Biochemist: The starting design is an antibody Fv against a thioesterase domain-containing protein from Actinomycetes.

Target: MWADDRASRDLGMEATTVEVDHAVVRMTVTDSMVNGHAIAHGGFIFTLADSAFALACNSRGQLTVAAGADVAFVTSARLGDVLVADARQRTTYGRSGITDVTVTRESDGAVVAEFRGRSRSLPPR

Starting design: VH: EVQLVQSGAEVKKPGSSVKVSCKASGGSFNLYAFSWVRQAPGQGLEWMGGIIPLFGTAYYAQKFQGRVTITADESTSTAYMELSSLRSEDTAVYYCARSLLIFGPSDFKSWGQGTLVTVSS VL: NFMLTQPHSVSESPGKTVTISCTRSSGSIPRYGAYWYQQRPGSAPTTVIYRDNKRASGVPDRFSGSIDSSSNSASLTISGLKTEDEADYYCQSYDSSLDVVVFGGGTKLTVL

Co-folded model of the target and the binder:
């Protein structure tokens, strides 16, 4: 049940766009997310992209789960960086969907990660 | 900006039912959880239950189990709360509130204006 | 089920600081979070603080929220009190294991 899903809240995410096939989520890199060189662990960047992906692929009202994802980490993120995940569902085919998420650093627009999620809708209740 | 617009005030007799609507503007309706909160005159806020339209699942406070039915209609972006077997102590203002699912069902960022339901003989 | 306990009323003079407490009877308040709502007479509640310490849009920075894990409580602090701050304040928390949302009993803030 989504009632016990705390990851997006506890990582300080904020949704700035919530539309059909399109969601934007922001997250600031905090102390708990970095290594000893103030570089964010990739898992937190992945979690941000995944949260935006979930909004985009569920935006059409059919309960939809992740079937897989690929991520490329392009640029490191540092303590204090604000990361912006822009998720766009590109296509659906049958019960499957493809959603792209680009994660950028807000300060300079640098691409931090590129993420492609594959989704699978569940049968209607 | 998100707005939640509720149906108008109602006067009801004991033993009847009332159905209050809450129409949401903007965004993807199914990405939100909707809650119903009531407030009797001079009293505090009391959570009645809610619905997650994406899951099609309603959940209720124990006090209201069996008397309240919460539903949603995606095609009209509207959530509903129906309270049956009304008594005078059900006289209250009924509010809807919503939260984005990735932040949990109690992160209320938007509230409706309230609907006064008066139960009188 | 759990309860949230707030003082029934608090009062303080303009320009001063007030703190409203909210103690959770069971379950960890840091795990489930705390939220604060302001309600003026005749009006719907409005969100002041969400997720422990975040101010809602348009809320002055003299409003702040905090969590004390040792006492399992949340606090709303209003500094530089103004007469317009006079309202009822409710804390709220959630328990995902029970699928319940609980409000505190409310605190009437008087600014004298």

How does it sit?

Structural biologist: The structures are models, and the effects on binding are estimates drawn from them, with no experimental test. Numbering is sequential along each chain; binder residues carry VH or VL, and unprefixed residues are the target's.

VH L31, VH L100 and VH I102 gather around the target's helical L55, and the two leucines also reach V18. VH L54 lies against N58 and the G61 to L63 loop, while VH F103 covers M13 to A15. The light chain adds polar contacts, including VL Y50 to E14 and VL S96 to D4.

Biochemist: What does VH S28K do in the first round?

Structural biologist: This CDR-H1 serine only grazes V18, E19 and S59. The predicted effect is strongly negative, so the start remains the incumbent, the best design so far. The variant cannot be placed reliably on the target; perhaps a long side chain is awkward here.

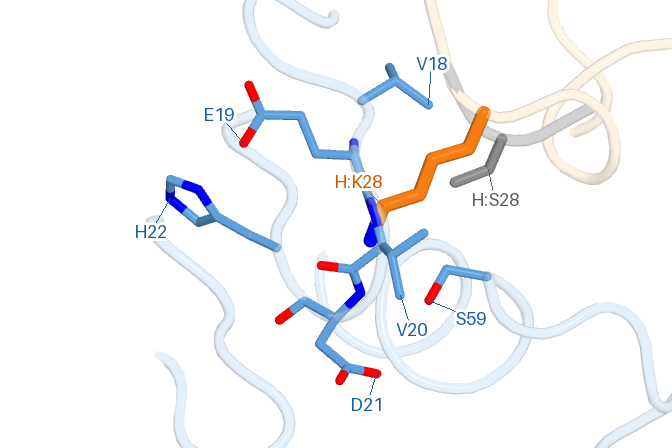
VH S28K laid onto the earlier pose near target V18, E19 and S59, with the old side chain gray, the new one orange and target residues blue. The close-ups each come from a single predicted structure, whose polar contacts are dashed; the text goes by what most predictions agree on, which may be fewer bonds.

Biochemist: And VH S28A?

Structural biologist: It replaces the same loosely engaged serine. The predicted effect is positive, making this the incumbent. VH A28 rests against E19 and S59 and forms a backbone-to-backbone hydrogen bond with V18. Elsewhere, VH K109 gains a salt bridge to E14, while VL P30 loses its bond to R6. A small methyl group probably lets the loop settle against the target's strand.

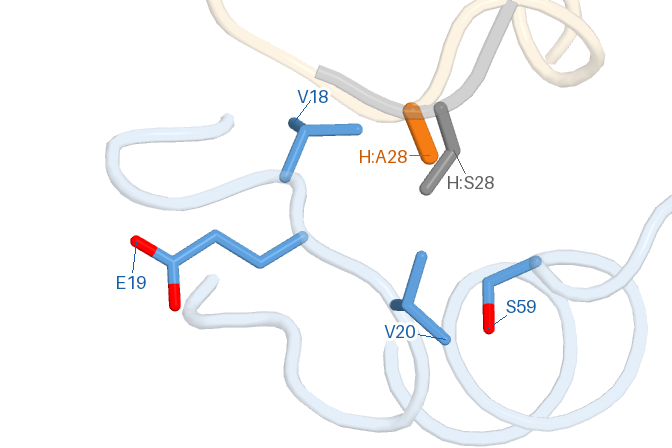
VH S28A beside target V18, E19, V20 and S59.

Biochemist: What about VL Y94I?

Structural biologist: That CDR-L3 tyrosine has no persistent target contact. Its replacement has a large negative predicted effect. Isoleucine makes no lasting contact either, but interactions around R9 rearrange, and E14 loses its bonds to VH K109 and VL Y50. The ring may support the neighboring loops.

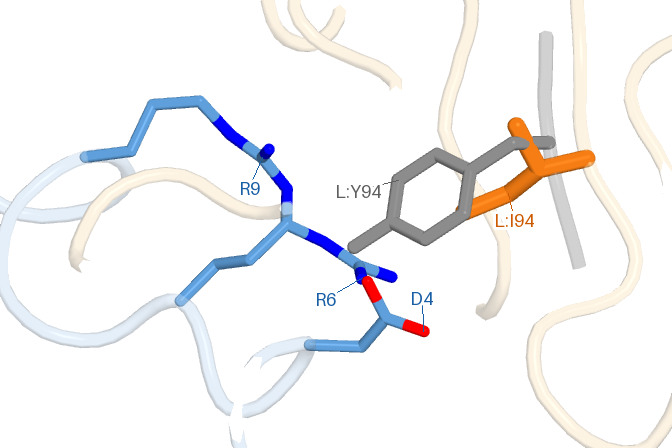
VL Y94I with target D4, R6 and R9.

Biochemist: How does VH I102Y fare?

Structural biologist: The isoleucine, in CDR-H3, lies against S8 and L55. The prediction is negative. Tyrosine hydrogen-bonds to S51 and touches A54 and L55, but VH L54 leaves N58 and the same two E14 bonds disappear. Accommodating the larger ring seems to cost more than its new contacts repay.

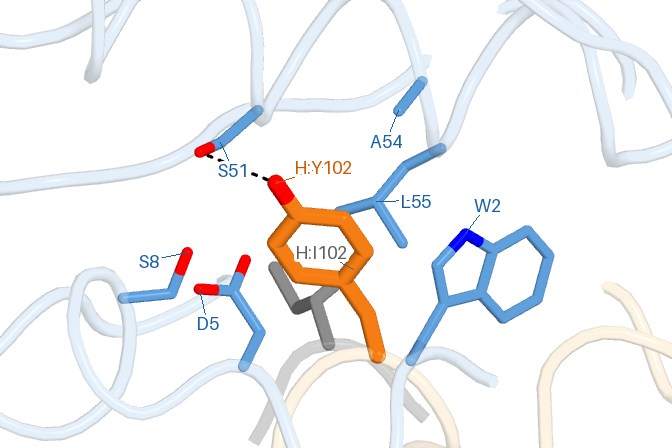
VH I102Y among target S8, S51, A54 and L55.

Biochemist: What happens with VL S96N?

Structural biologist: In the incumbent, this CDR-L3 serine just brushes D4. Here the predicted effect is negative. Asparagine sits more closely against D4, but VH F103 trades R9 for A15, and VH K109 loses its salt bridge. Those indirect shifts may outweigh the local gain.

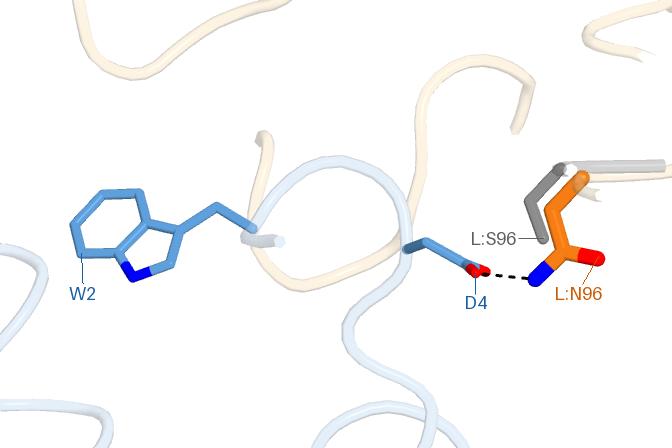
VL S96N near target W2 and D4.

Biochemist: And the mutation VH L31Y?

Structural biologist: This CDR-H1 leucine nestles among V18, L55, N58 and S59. The predicted effect is sharply negative. No dependable pose emerges, so I can only infer that the space between strand and helix suits leucine better than a long, rigid ring with a polar tip.

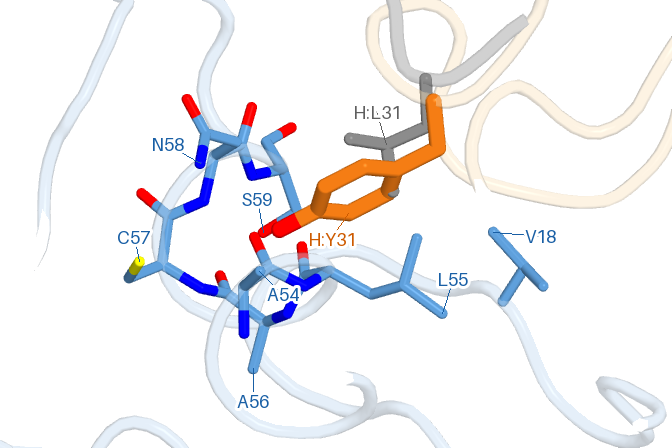
VH L31Y laid onto the earlier pose near target V18, L55, N58 and S59.

Biochemist: What does VH A28Y give?

Structural biologist: The alanine holds the backbone bond to V18 and touches E19 and S59. Tyrosine's predicted effect is strongly negative. Its model is too uncertain for reading contacts, but bulk plausibly hinders the close approach that alanine allows.

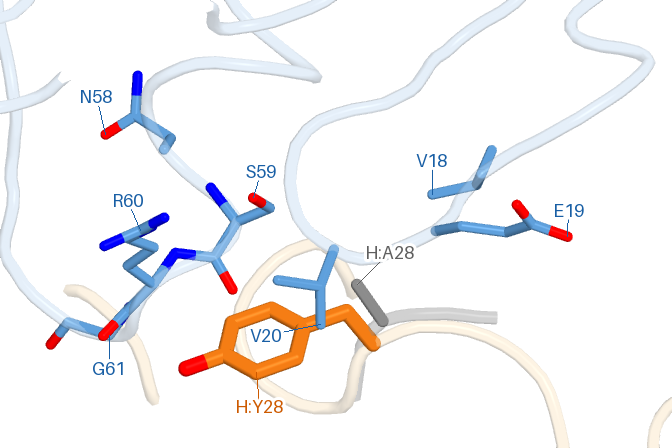
VH A28Y with target V18, E19, V20 and S59.

Biochemist: How about VH F55Y?

Structural biologist: This CDR-H2 phenylalanine leans on L63, with a backbone hydrogen bond to R125. The predicted effect is positive, and the mutation joins VH S28A in the incumbent. Tyrosine keeps L63, though not the R125 bond. Meanwhile VL Y94 bonds to R9, VL S96 meets D4 and VL D99 meets M1. The added hydroxyl has no evident partner, so the benefit may come from a shift in the Fv's seating.

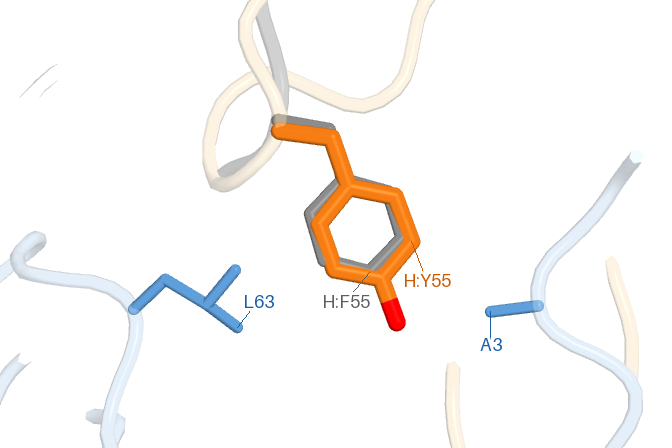
VH F55Y beside target A3 and L63.

Biochemist: What comes of VH F103H?

Structural biologist: The CDR-H3 phenylalanine spans S8, R9, M13, E14 and A15. This round's predicted effect is negative. Histidine bonds to the A15 backbone but covers only E14 and A15, and despite some gains elsewhere, VH L100 loses L55 and VH Y32 loses V18. A smaller, polar ring probably cannot replace that broad packing.

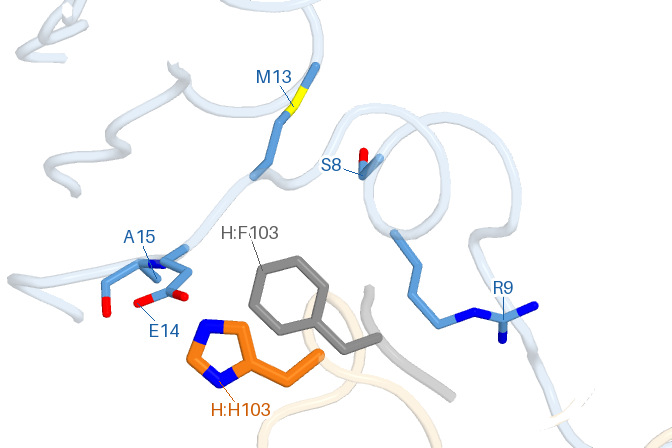
VH F103H against target S8, R9, M13, E14 and A15.

Biochemist: And VL D52E?

Structural biologist: The aspartate, in CDR-L2, makes no consistent contact with the target. Glutamate has a positive predicted effect and is carried into the incumbent. It forms a salt bridge with R9, presumably because one more methylene brings the carboxylate within reach. VL D99 also gains a backbone bond to W2, and a like-charge encounter between VL R31 and R6 disappears, although VL Y94 gives up its bond to R9.

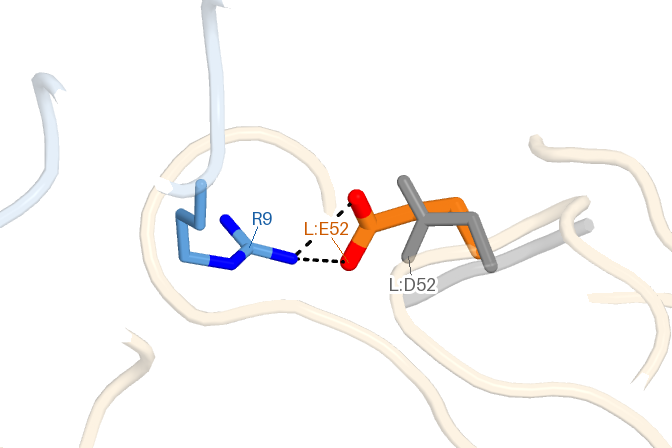
VL D52E with target R9.

Biochemist: What does VH Y59M do?

Structural biologist: This CDR-H2 tyrosine touches M1 and W2 and hydrogen-bonds to the M1 backbone. The predicted effect is about neutral, so the incumbent stays. Methionine retains only W2, and hydrogen bonds from VL S96 to D4 and VL D99 to W2 drop out. These bonds to the target's possibly mobile N-terminus may contribute little.

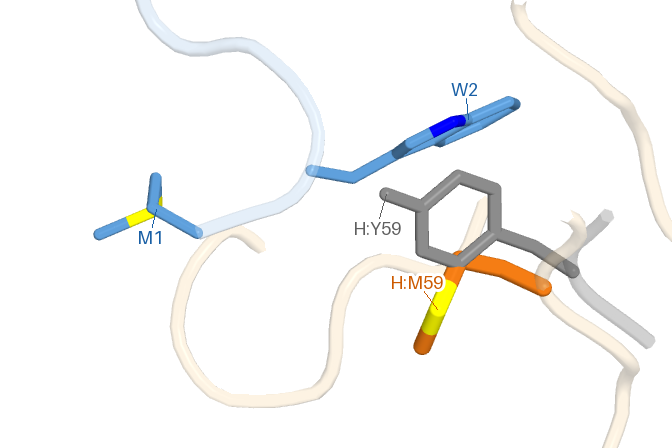
VH Y59M beside target M1 and W2.

Biochemist: How does VH A28K compare?

Structural biologist: Alanine now contacts V18, E19 and S59, with its backbone bond intact. The effect is predicted to be negative. Lysine preserves that bond and the S59 contact, but its packing moves from V18 and E19 to V20, and VL D99 loses a bond to W2. Lysine can evidently be accommodated in this background, yet it finds no salt bridge with E19, and alanine probably fits more snugly.

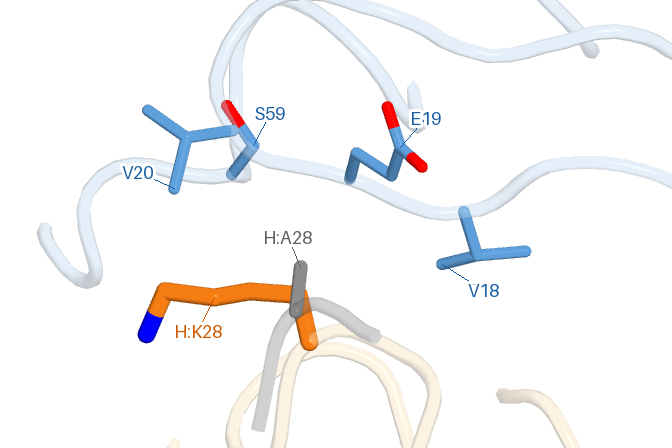
VH A28K near target V18, E19, V20 and S59.

Biochemist: What about VH P105Y?

Structural biologist: The CDR-H3 proline rests on W2. Predicted binding is essentially unchanged, and the incumbent keeps proline. Tyrosine contacts A3 instead, while W2 exchanges VH W47 and VH I52 for VH L31 and VH Y55. The N-terminus seems able to adopt another, comparable arrangement.

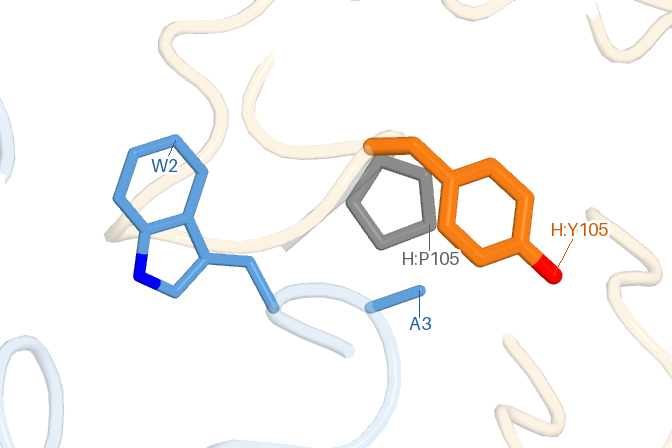
VH P105Y with target W2 and A3.

Biochemist: And VH L54P?

Structural biologist: This CDR-H2 leucine lies across N58, G61, Q62 and L63. A large negative effect is predicted. Proline keeps only L63, VH A28 loses its backbone bond, and VH L31 leaves V18. New contacts around R9 and D10 apparently cannot compensate. Proline's short reach and constrained backbone may unseat both CDR-H2 and CDR-H1.

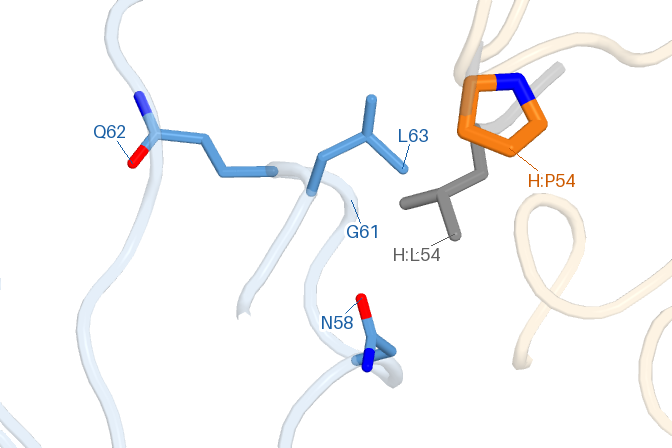
VH L54P against target N58, G61, Q62 and L63.

Biochemist: Which design ranks highest overall?

Structural biologist: The one combining VH S28A, VH F55Y and VL D52E. Relative to the start, their joint predicted effect is strongly positive, and the interface is modeled with confidence.

Final design: VH: EVQLVQSGAEVKKPGSSVKVSCKASGGAFNLYAFSWVRQAPGQGLEWMGGIIPLYGTAYYAQKFQGRVTITADESTSTAYMELSSLRSEDTAVYYCARSLLIFGPSDFKSWGQGTLVTVSS VL: NFMLTQPHSVSESPGKTVTISCTRSSGSIPRYGAYWYQQRPGSAPTTVIYRENKRASGVPDRFSGSIDSSSNSASLTISGLKTEDEADYYCQSYDSSLDVVVFGGGTKLTVL

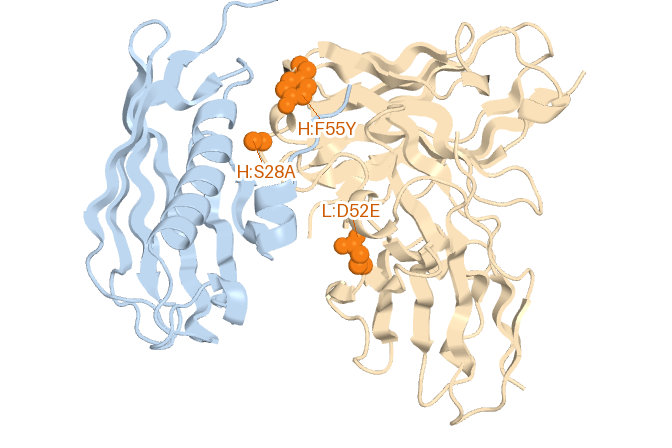
The final complex, target pale blue and binder pale orange, with side chains that differ from the start as orange spheres.

Biochemist: So what does this target want from a binder?

Structural biologist: The predictions favor aliphatic side chains around V18 and L55, supplied by VH L31, VH L100 and VH I102, with VH L54 against the G61 to L63 loop. They prefer a small residue, VH A28, where the backbone pairs with V18, a broad nonpolar ring at VH F103, and VH Y55 beside L63. Among charged partners, they favor an acid long enough to reach R9, VL E52, and keeping E14 bonded to VH K109 and VL Y50.

VH Y59 and VH P105, facing the N-terminus, each tolerate the one substitution tried. The predictions disfavor lysine or tyrosine in place of VH A28, tyrosine for VH L31 or VH I102, proline for VH L54, histidine for VH F103 and asparagine for VL S96. They also favor keeping VL Y94, even though it makes little direct contact.